Side-chain requirements for a minibinder against N-formylglutamate amidohydrolase

The target was N-formylglutamate amidohydrolase from Rhodanobacteraceae, represented by a sequence that may cover only one domain. Its binding site combined a largely hydrophobic β-strand with the helices and loops around it.

Target sequence: MSDWWQPYHRALAEEVERLRVQHGHVVLWEGHSIRSHVPMLFEGRLPDFNLGTADGSSCGADLQWRLTNVLESQEDYDFVVNGRFKGGFITRRFGQPGEGVQAVQLELSQHRYMDEDSFAWDDAKAAPVQALIGQLLRACLGG

Starting minibinder, 64 residues: MEKIKIRLVPPDDKPPKDSSLDFLIEIPEGLRAVEYSPGPGIVLIVLRSDDNVLLVPYRRREPR

Modelled complex:
Amino acid sequence: MSDWWQPYHRALAEEVERLRVQHGHVVLWEGHSIRSHVPMLFEGRLPDFNLGTADGSSCGADLQWRLTNVLESQEDYDFVVNGRFKGGFITRRFGQPGEGVQAVQLELSQHRYMDEDSFAWDDAKAAPVQALIGQLLRACLGG
Amino acid sequence: MEKIKIRLVPPDDKPPKDSSLDFLIEIPEGLRAVEYSPGPGIVLIVLRSDDNVLLVPYRRREPR
């Protein structure tokens, strides 16, 4: 275990519990990105937006449905729910909807906001991606 | 318009030096955001509506 990992996750766990007690429940967001082609992990191109809910166990059905509906309501980006990326440590460890903590993961294909060869941020590509992420965050908050 | 930082972490936690993995997302209308550090090496963004609280954690990188 690396030196940073345990203090980071302990601090997160303590704060998540504090806020859950204060507010009754919380939603936790886990953000990741990856190259669009990783032959060691999968064939072909990864979908643009990869939503993970640990096969539905990390959040309630209503939240998963709201997030899926946001992704279904646009045609610019393809997506999958609980495909190859179903959730990392934060989603799997903290996502316990019966205990007042919902957790979801977004794994985003890097080609949609950057040049994967130069690693350069691309403002024109990124702007509509940022807008869609904003809609997903609003859905996490009930809107 | 206020913006928040969303970090999309690569699988091995070793991003390229010259790329930003941090999106700047406009705060959706009707939401409030607070950013703070609840402990070593962590930054937490808390987004709030009247009904719900959304937590967005990310690892603080050392300056270079």

The strand ran from target V26 to I34, flanked by a helix carrying Y8, L12, E15 and L19 and another carrying I133, L137 and L141. All structures and binding outcomes described here were computed, and none was measured in a laboratory. Each candidate carried one or two script-chosen swaps in the working design, meaning the best binder up to that point.

1. Per the model, the loop swaps R7→Y and S20→E probably impaired recognition of the target. Binder position 7 only grazed target G31 in either form, while position 20 shifted its marginal contacts from target Y113 and W121 to S33 and Q110. New contacts formed elsewhere, but binder V9 lost its backbone hydrogen bonds to target H32 and S33, which may have outweighed them. Neither swap was kept.

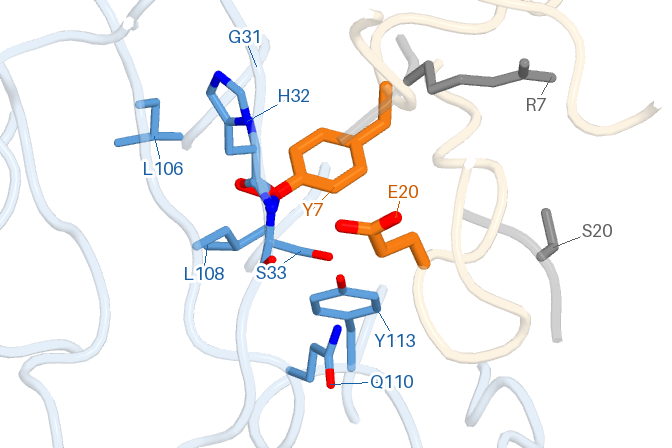
R7→Y and S20→E are shown with old side chains in gray, new ones in orange, and target residues including G31, S33, Q110 and Y113 in blue. Throughout, dashed lines are the polar contacts of just the one model drawn; only those that persist from model to model count as bonds in the text.

2. Relative to the working design, I4→L in the first strand and D13→S in a loop made the predicted interaction far weaker. Neither original residue had held a steady contact with the target, yet the candidate could not be placed reliably. The contacts did not explain this result.

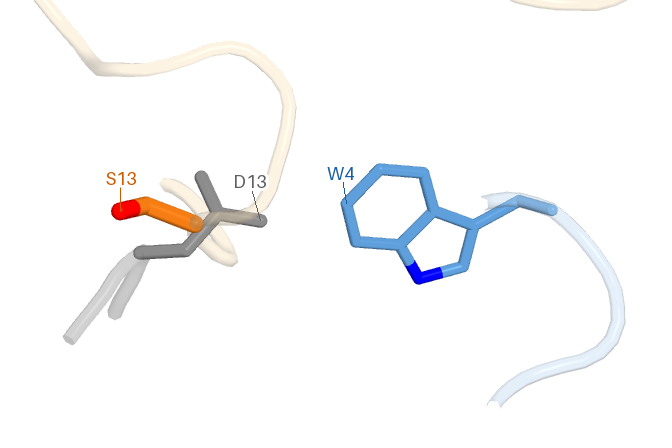
D13→S is shown with target W4.

3. With the loop swap L8→I, the modelled complex seemed much more loosely bound. The leucine had rested against target G31, H32, S33 and L108, with a backbone hydrogen bond to S33, whereas isoleucine yielded no dependable binding mode. The two are equal in size and both hydrophobic, so isoleucine's branching next to the backbone was the likely difficulty.

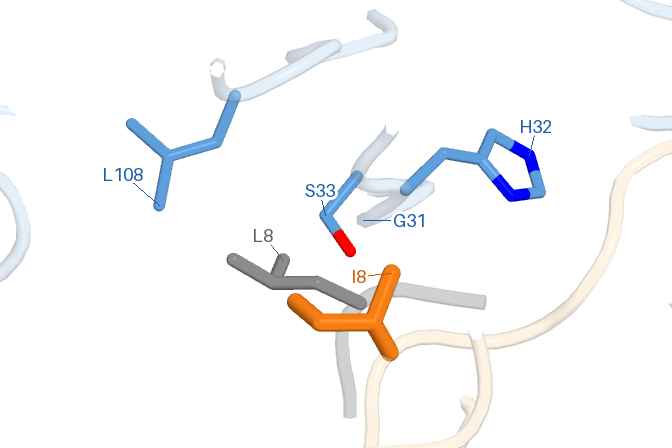
L8→I is shown among target G31, H32, S33 and L108.

4. I judged I25→Y in the second strand and P57→I in the fifth a heavy loss for predicted binding. Binder I25 had lain against target Q130 and I133, and binder P57 against target L12 and L28. No trustworthy arrangement emerged afterwards. Either larger side chain might have crowded its site, but their effects could not be separated.

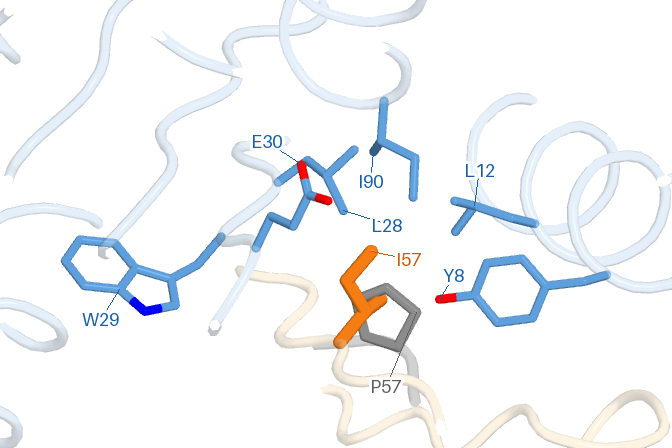
P57→I is shown near target Y8, L12, L28 and W29.

5. Relative to the working design, V53→P in the fifth strand gave a far poorer predicted binder. The valine had touched target H23 and paired its backbone with target V27. Proline lacks an amide hydrogen and fits poorly within a sheet, so disrupted strand pairing plausibly explained why the candidate's position became uncertain.

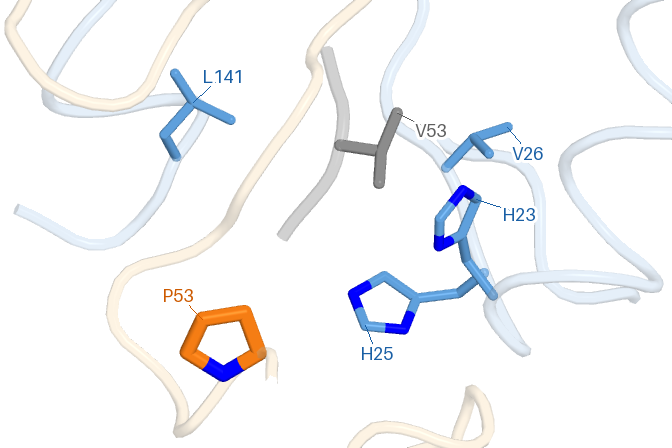
V53→P is overlaid on the earlier pose, beside target H23, H25, V26 and L141.

6. Per the model, the loop swaps L8→H and D22→S probably impaired recognition severely. Binder D22 had only brushed target W121, whereas binder L8 had been seated between the target strand and L108. No reliable complex was obtained. Given the earlier isoleucine result, the polar histidine ring was the likelier cause, although it was not tested alone.

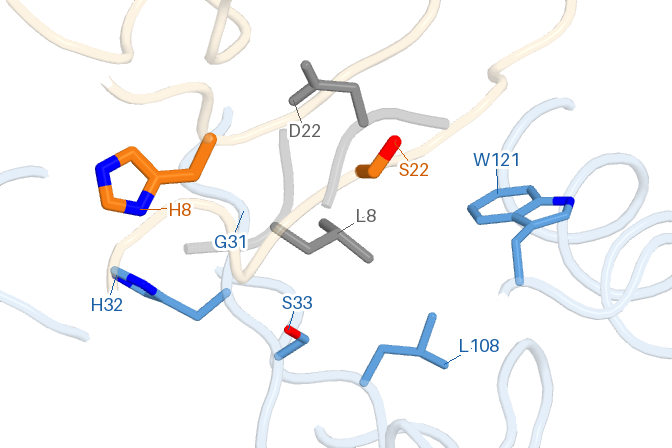
L8→H and D22→S are overlaid on the earlier pose, with target G31, H32, S33, L108 and W121.

7. S49→D in the fourth strand and V53→I in the fifth made the computed interaction much weaker than that of the working design. Binder S49 had hydrogen-bonded to the backbone of target L141, and binder V53 had leaned on target H23. Aspartate cannot donate a hydrogen bond as serine does, and isoleucine adds bulk. Either could have mattered, but the new geometry was too uncertain to tell.

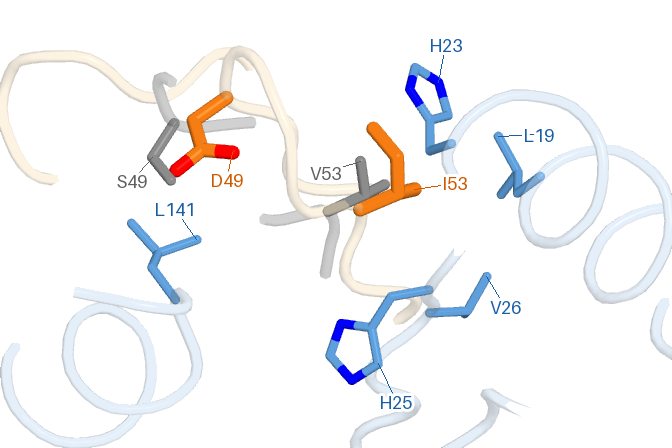
S49→D and V53→I are shown near target L19, H23, H25 and L141.

8. With L55→W and Y58→V in the fifth strand, the predicted complex seemed far more loosely bound. Binder L55 had fitted among target V16, L19, V26 and L28 while pairing with the backbone of V27 and W29; binder Y58 had scarcely reached target Y8. The candidate found no convincing placement, perhaps because tryptophan was too large for the leucine's niche. The starting sequence remained the working design.

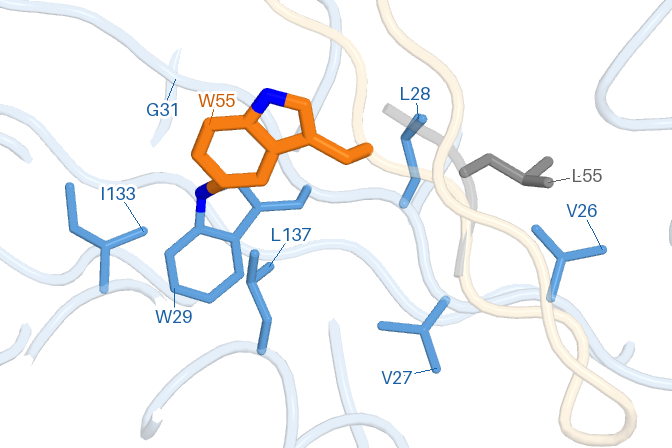
L55→W is shown with target V26, V27, L28, W29 and L137.

9. I counted the loop swaps P11→Y and D12→N a win for predicted binding. Binder P11 had contacted target I34; tyrosine kept that contact, reached target F85 and formed a backbone hydrogen bond with target S33. Replacing proline frees an amide hydrogen, which may have extended the pairing along the target strand. Binder position 12 made no lasting contact in either form, though an indirect contribution remained possible. Both swaps were carried forward.

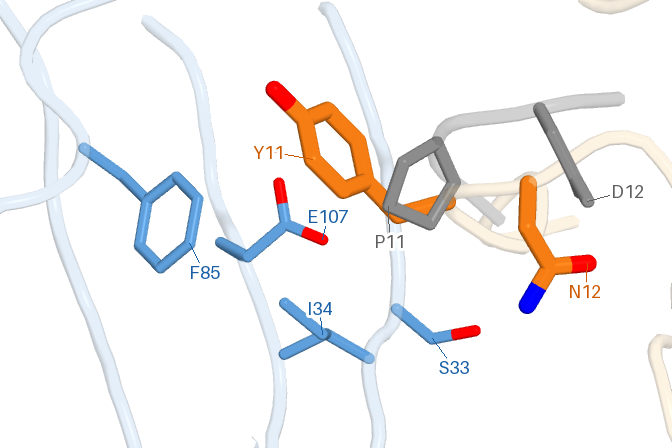
P11→Y and D12→N are shown beside target S33, I34, F85 and E107.

10. Relative to the updated working design, V53→A and V56→I in the fifth strand gave a better predicted binder. Alanine preserved the contacts with target L19 and H23 and the backbone pairing with V27, so a methyl group appeared sufficient there. Isoleucine stayed against target W29 and also reached L137. The added hydrophobic packing may have helped, but neither swap was isolated. Both were retained.

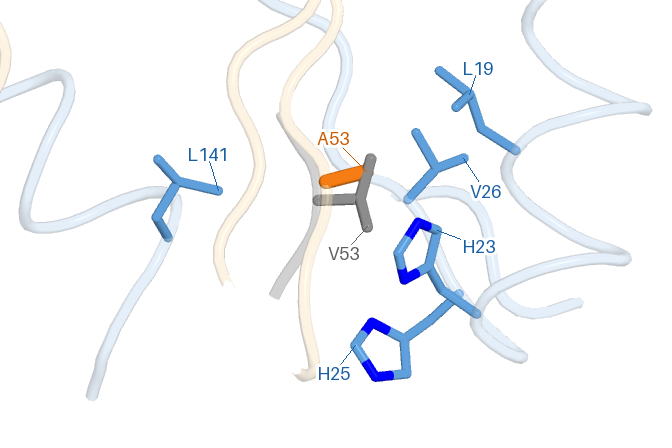
V53→A is shown near target L19, H23, H25 and V26.

11. Per the model, the loop swap L31→T probably enhanced recognition of the target. The leucine had packed against target L141, which threonine hardly reached, while binder R48 gained contact with target H23. The local contacts did not account for the improvement; a smaller, polar residue may simply have suited the loop better. This candidate became the working design.

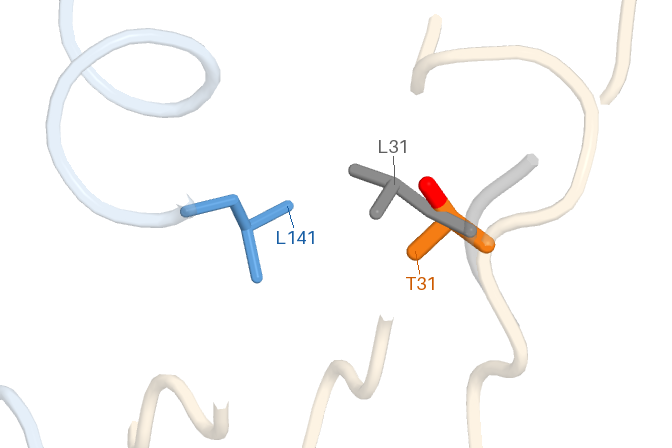
L31→T is shown beside target L141.

12. Relative to the working design, A53→P and I56→L in the fifth strand made the predicted interaction far weaker. Binder A53 had paired with target V27, and binder I56 had covered target W29 and L137. The model could no longer settle on a complex. Proline at 53 had already been damaging alone, so little could be inferred about the leucine.

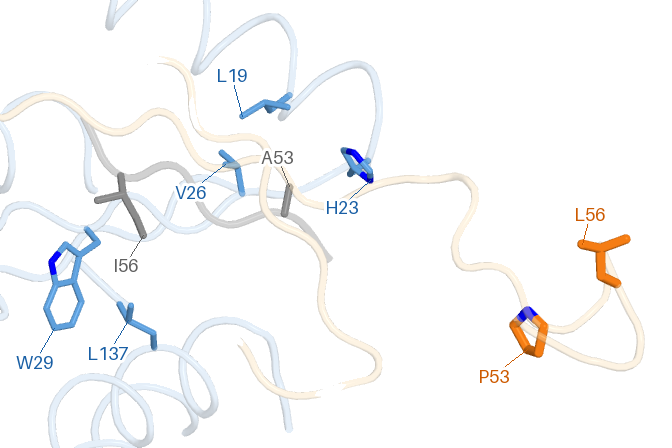
A53→P and I56→L are overlaid on the earlier pose, with target L19, H23, W29 and L137.

13. With P57→V in the fifth strand, the modelled complex seemed more loosely bound. Valine kept the contacts with target L12 and L28, added E30 and formed a backbone hydrogen bond with W29, but lost Y8. Binder R48 and D51 also lost hydrogen bonds to target H23 and H25, respectively. The fit of the proline ring was apparently worth more than the extra strand pairing, and proline stayed.

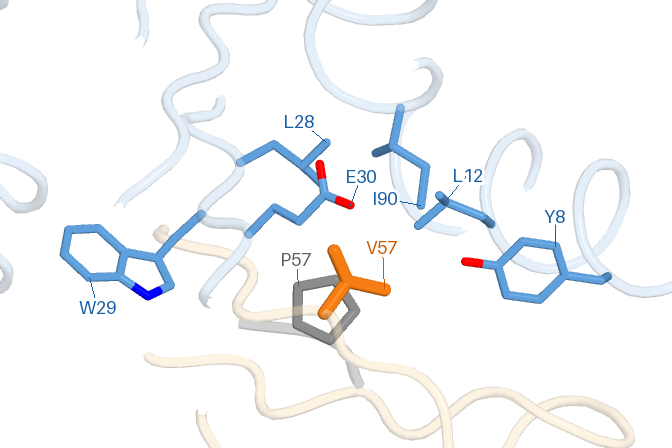
P57→V is shown among target Y8, L12, L28, W29 and E30.

14. I rated P10→A in a loop and I42→L in the fourth strand a loss for predicted binding. Binder position 10 remained at the fringe of target S33 and Q110. Position 42 kept target Y8 and A11 but exchanged P7 for L12. Binder L8 lost its backbone hydrogen bond to target S33, and binder R48 its bond to target Q22, possibly offsetting packing gained elsewhere. The pair was discarded.

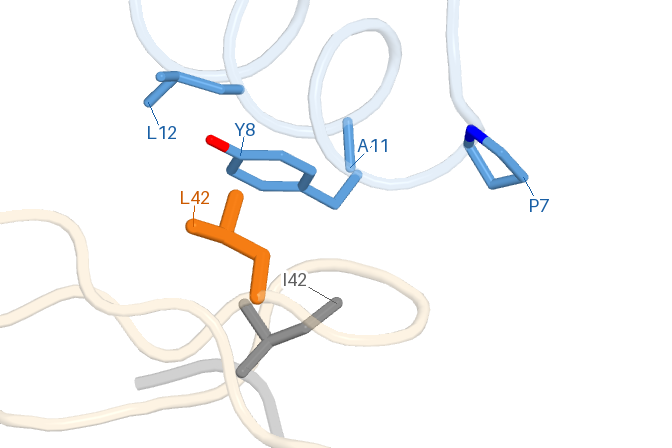
I42→L is shown against target P7, Y8, A11 and L12.

15. The loop swaps V9→S and Y11→F gave a binder predicted to be about equivalent to the working design. Serine maintained the backbone pairing with target G31 and S33, though not the bond to H32. Phenylalanine, like tyrosine, paired with target S33 and lay against I34 and L41. This suggested that neither the valine side chain nor the tyrosine hydroxyl was essential. The working design was unchanged.

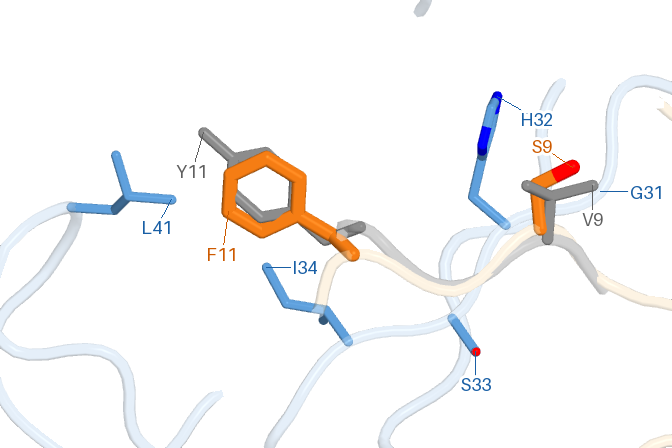
V9→S and Y11→F are shown with target G31, H32, S33, I34 and L41.

16. Per the model, R48→Y and S49→I in the fourth strand probably impaired recognition greatly. Despite lying near the like-charged target R18, binder R48 had hydrogen-bonded to target Q22 and H23; binder S49 by then only skimmed target L141. No credible docking remained. Losing the arginine's bonds or adding bulk at 49 could each have been responsible.

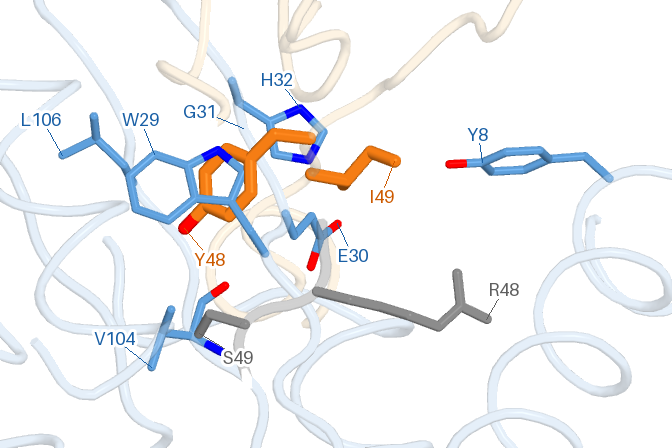
R48→Y and S49→I are overlaid on the earlier pose, in a view including target Y8, W29, E30 and G31.

17. Relative to the working design, I6→D in the first strand and P57→D in the fifth made the computed interaction much weaker. Binder I6 had lightly touched target W29, I133 and L137, and binder P57 had nestled among target Y8, L12 and L28. Both swaps put charge in largely nonpolar surroundings, and the cost of burying it may explain why no well-defined complex resulted.

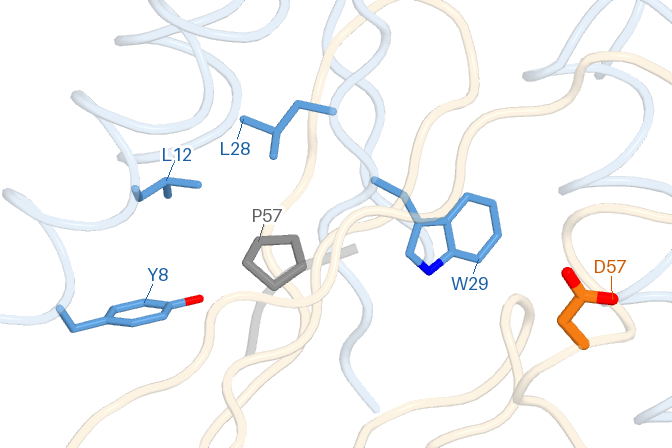
P57→D is overlaid on the earlier pose, among target Y8, L12, L28 and W29.

18. With L55→I and I56→V in the fifth strand, the predicted complex seemed about as tightly bound as before. Binder position 55 kept its backbone pairing and its contacts with target L12, E15, V16 and L28, and added L19 and V26. Position 56 kept target W29 but lost L137. The swaps may have been individually mild or mutually compensating; they were not adopted.

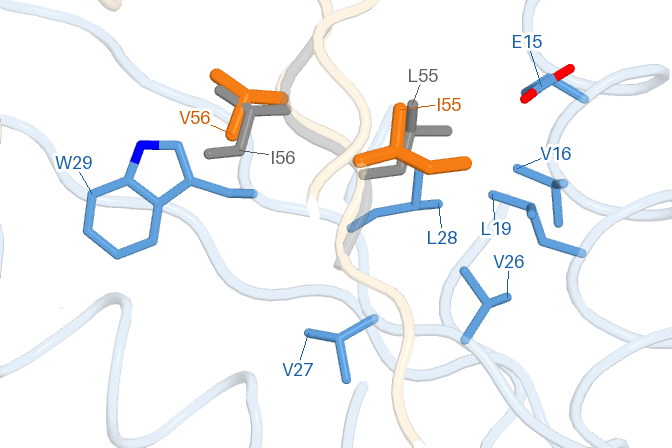
L55→I and I56→V are shown with target E15, V16, L19, V26, L28 and W29.

19. I judged A53→P, alone in the fifth strand, a severe loss for predicted binding. Alanine had touched target L19 and H23 and paired with V27, whereas proline left the binder's placement unresolved. The result echoed candidate 5 and supported the inference that this position needed a backbone able to pair with the target strand.

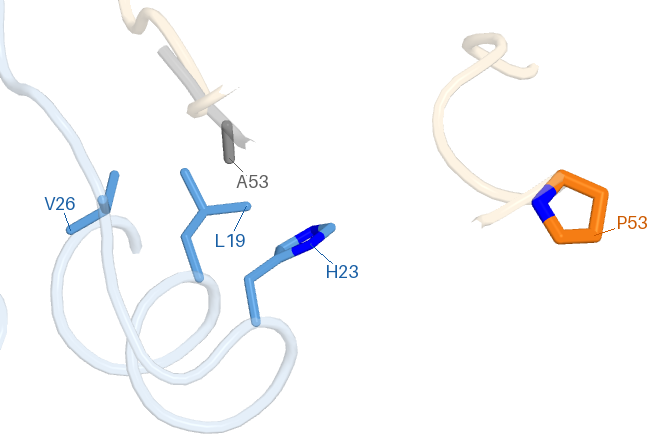
A53→P is overlaid on the earlier pose, beside target L19, H23 and V26.

The best design overall was candidate 11, which carried P11→Y, D12→N, L31→T, V53→A and V56→I. It was predicted to bind far better than the starting design, and its interface was modelled with confidence.

Final sequence: MEKIKIRLVPYNDKPPKDSSLDFLIEIPEGTRAVEYSPGPGIVLIVLRSDDNALLIPYRRREPR

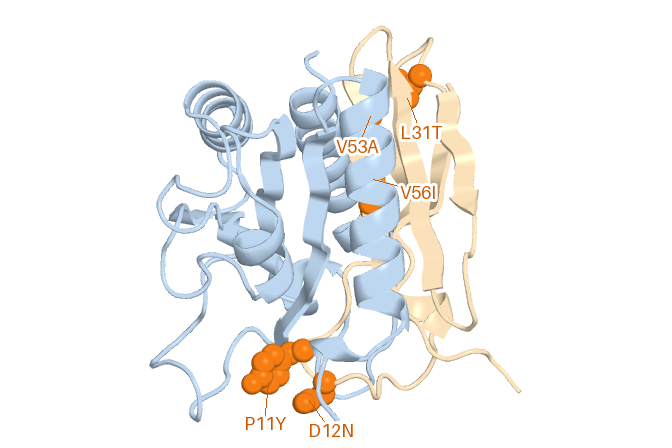
The whole final complex is shown with the target in pale blue, the binder in pale orange and the side chains that differ from the start as orange spheres.

Taken together, the predictions favored a binder that paired its backbone with both ends of the target strand: binder positions 53 and 55 with target V27 and W29, and binder positions 9 and 11 with target G31 and S33. Around this pairing they favored leucine at binder position 8, an aromatic ring at 11, a small residue such as alanine at 53, medium aliphatic side chains at 55 and 56, and proline at 57. Threonine was preferred to leucine at 31. The side-chain choices at 11, 53, 55 and 56 rested on paired swaps and were less certain.

On the flanks of the final model, binder F23 and I25 covered target Q130 and I133, binder L54 met target L137 and L141, binder I42 lay against target Y8 and A11, and binder R48 hydrogen-bonded to target Q22 and H23. None of these was varied alone. The predictions argued most directly against proline at binder position 53, isoleucine at 8 and valine at 57. On the weaker evidence of paired swaps, they also disfavored histidine at 8, bulky aromatics at 25 or 55, aspartate at 6 or 57, and the replacements tried at 48 and 49.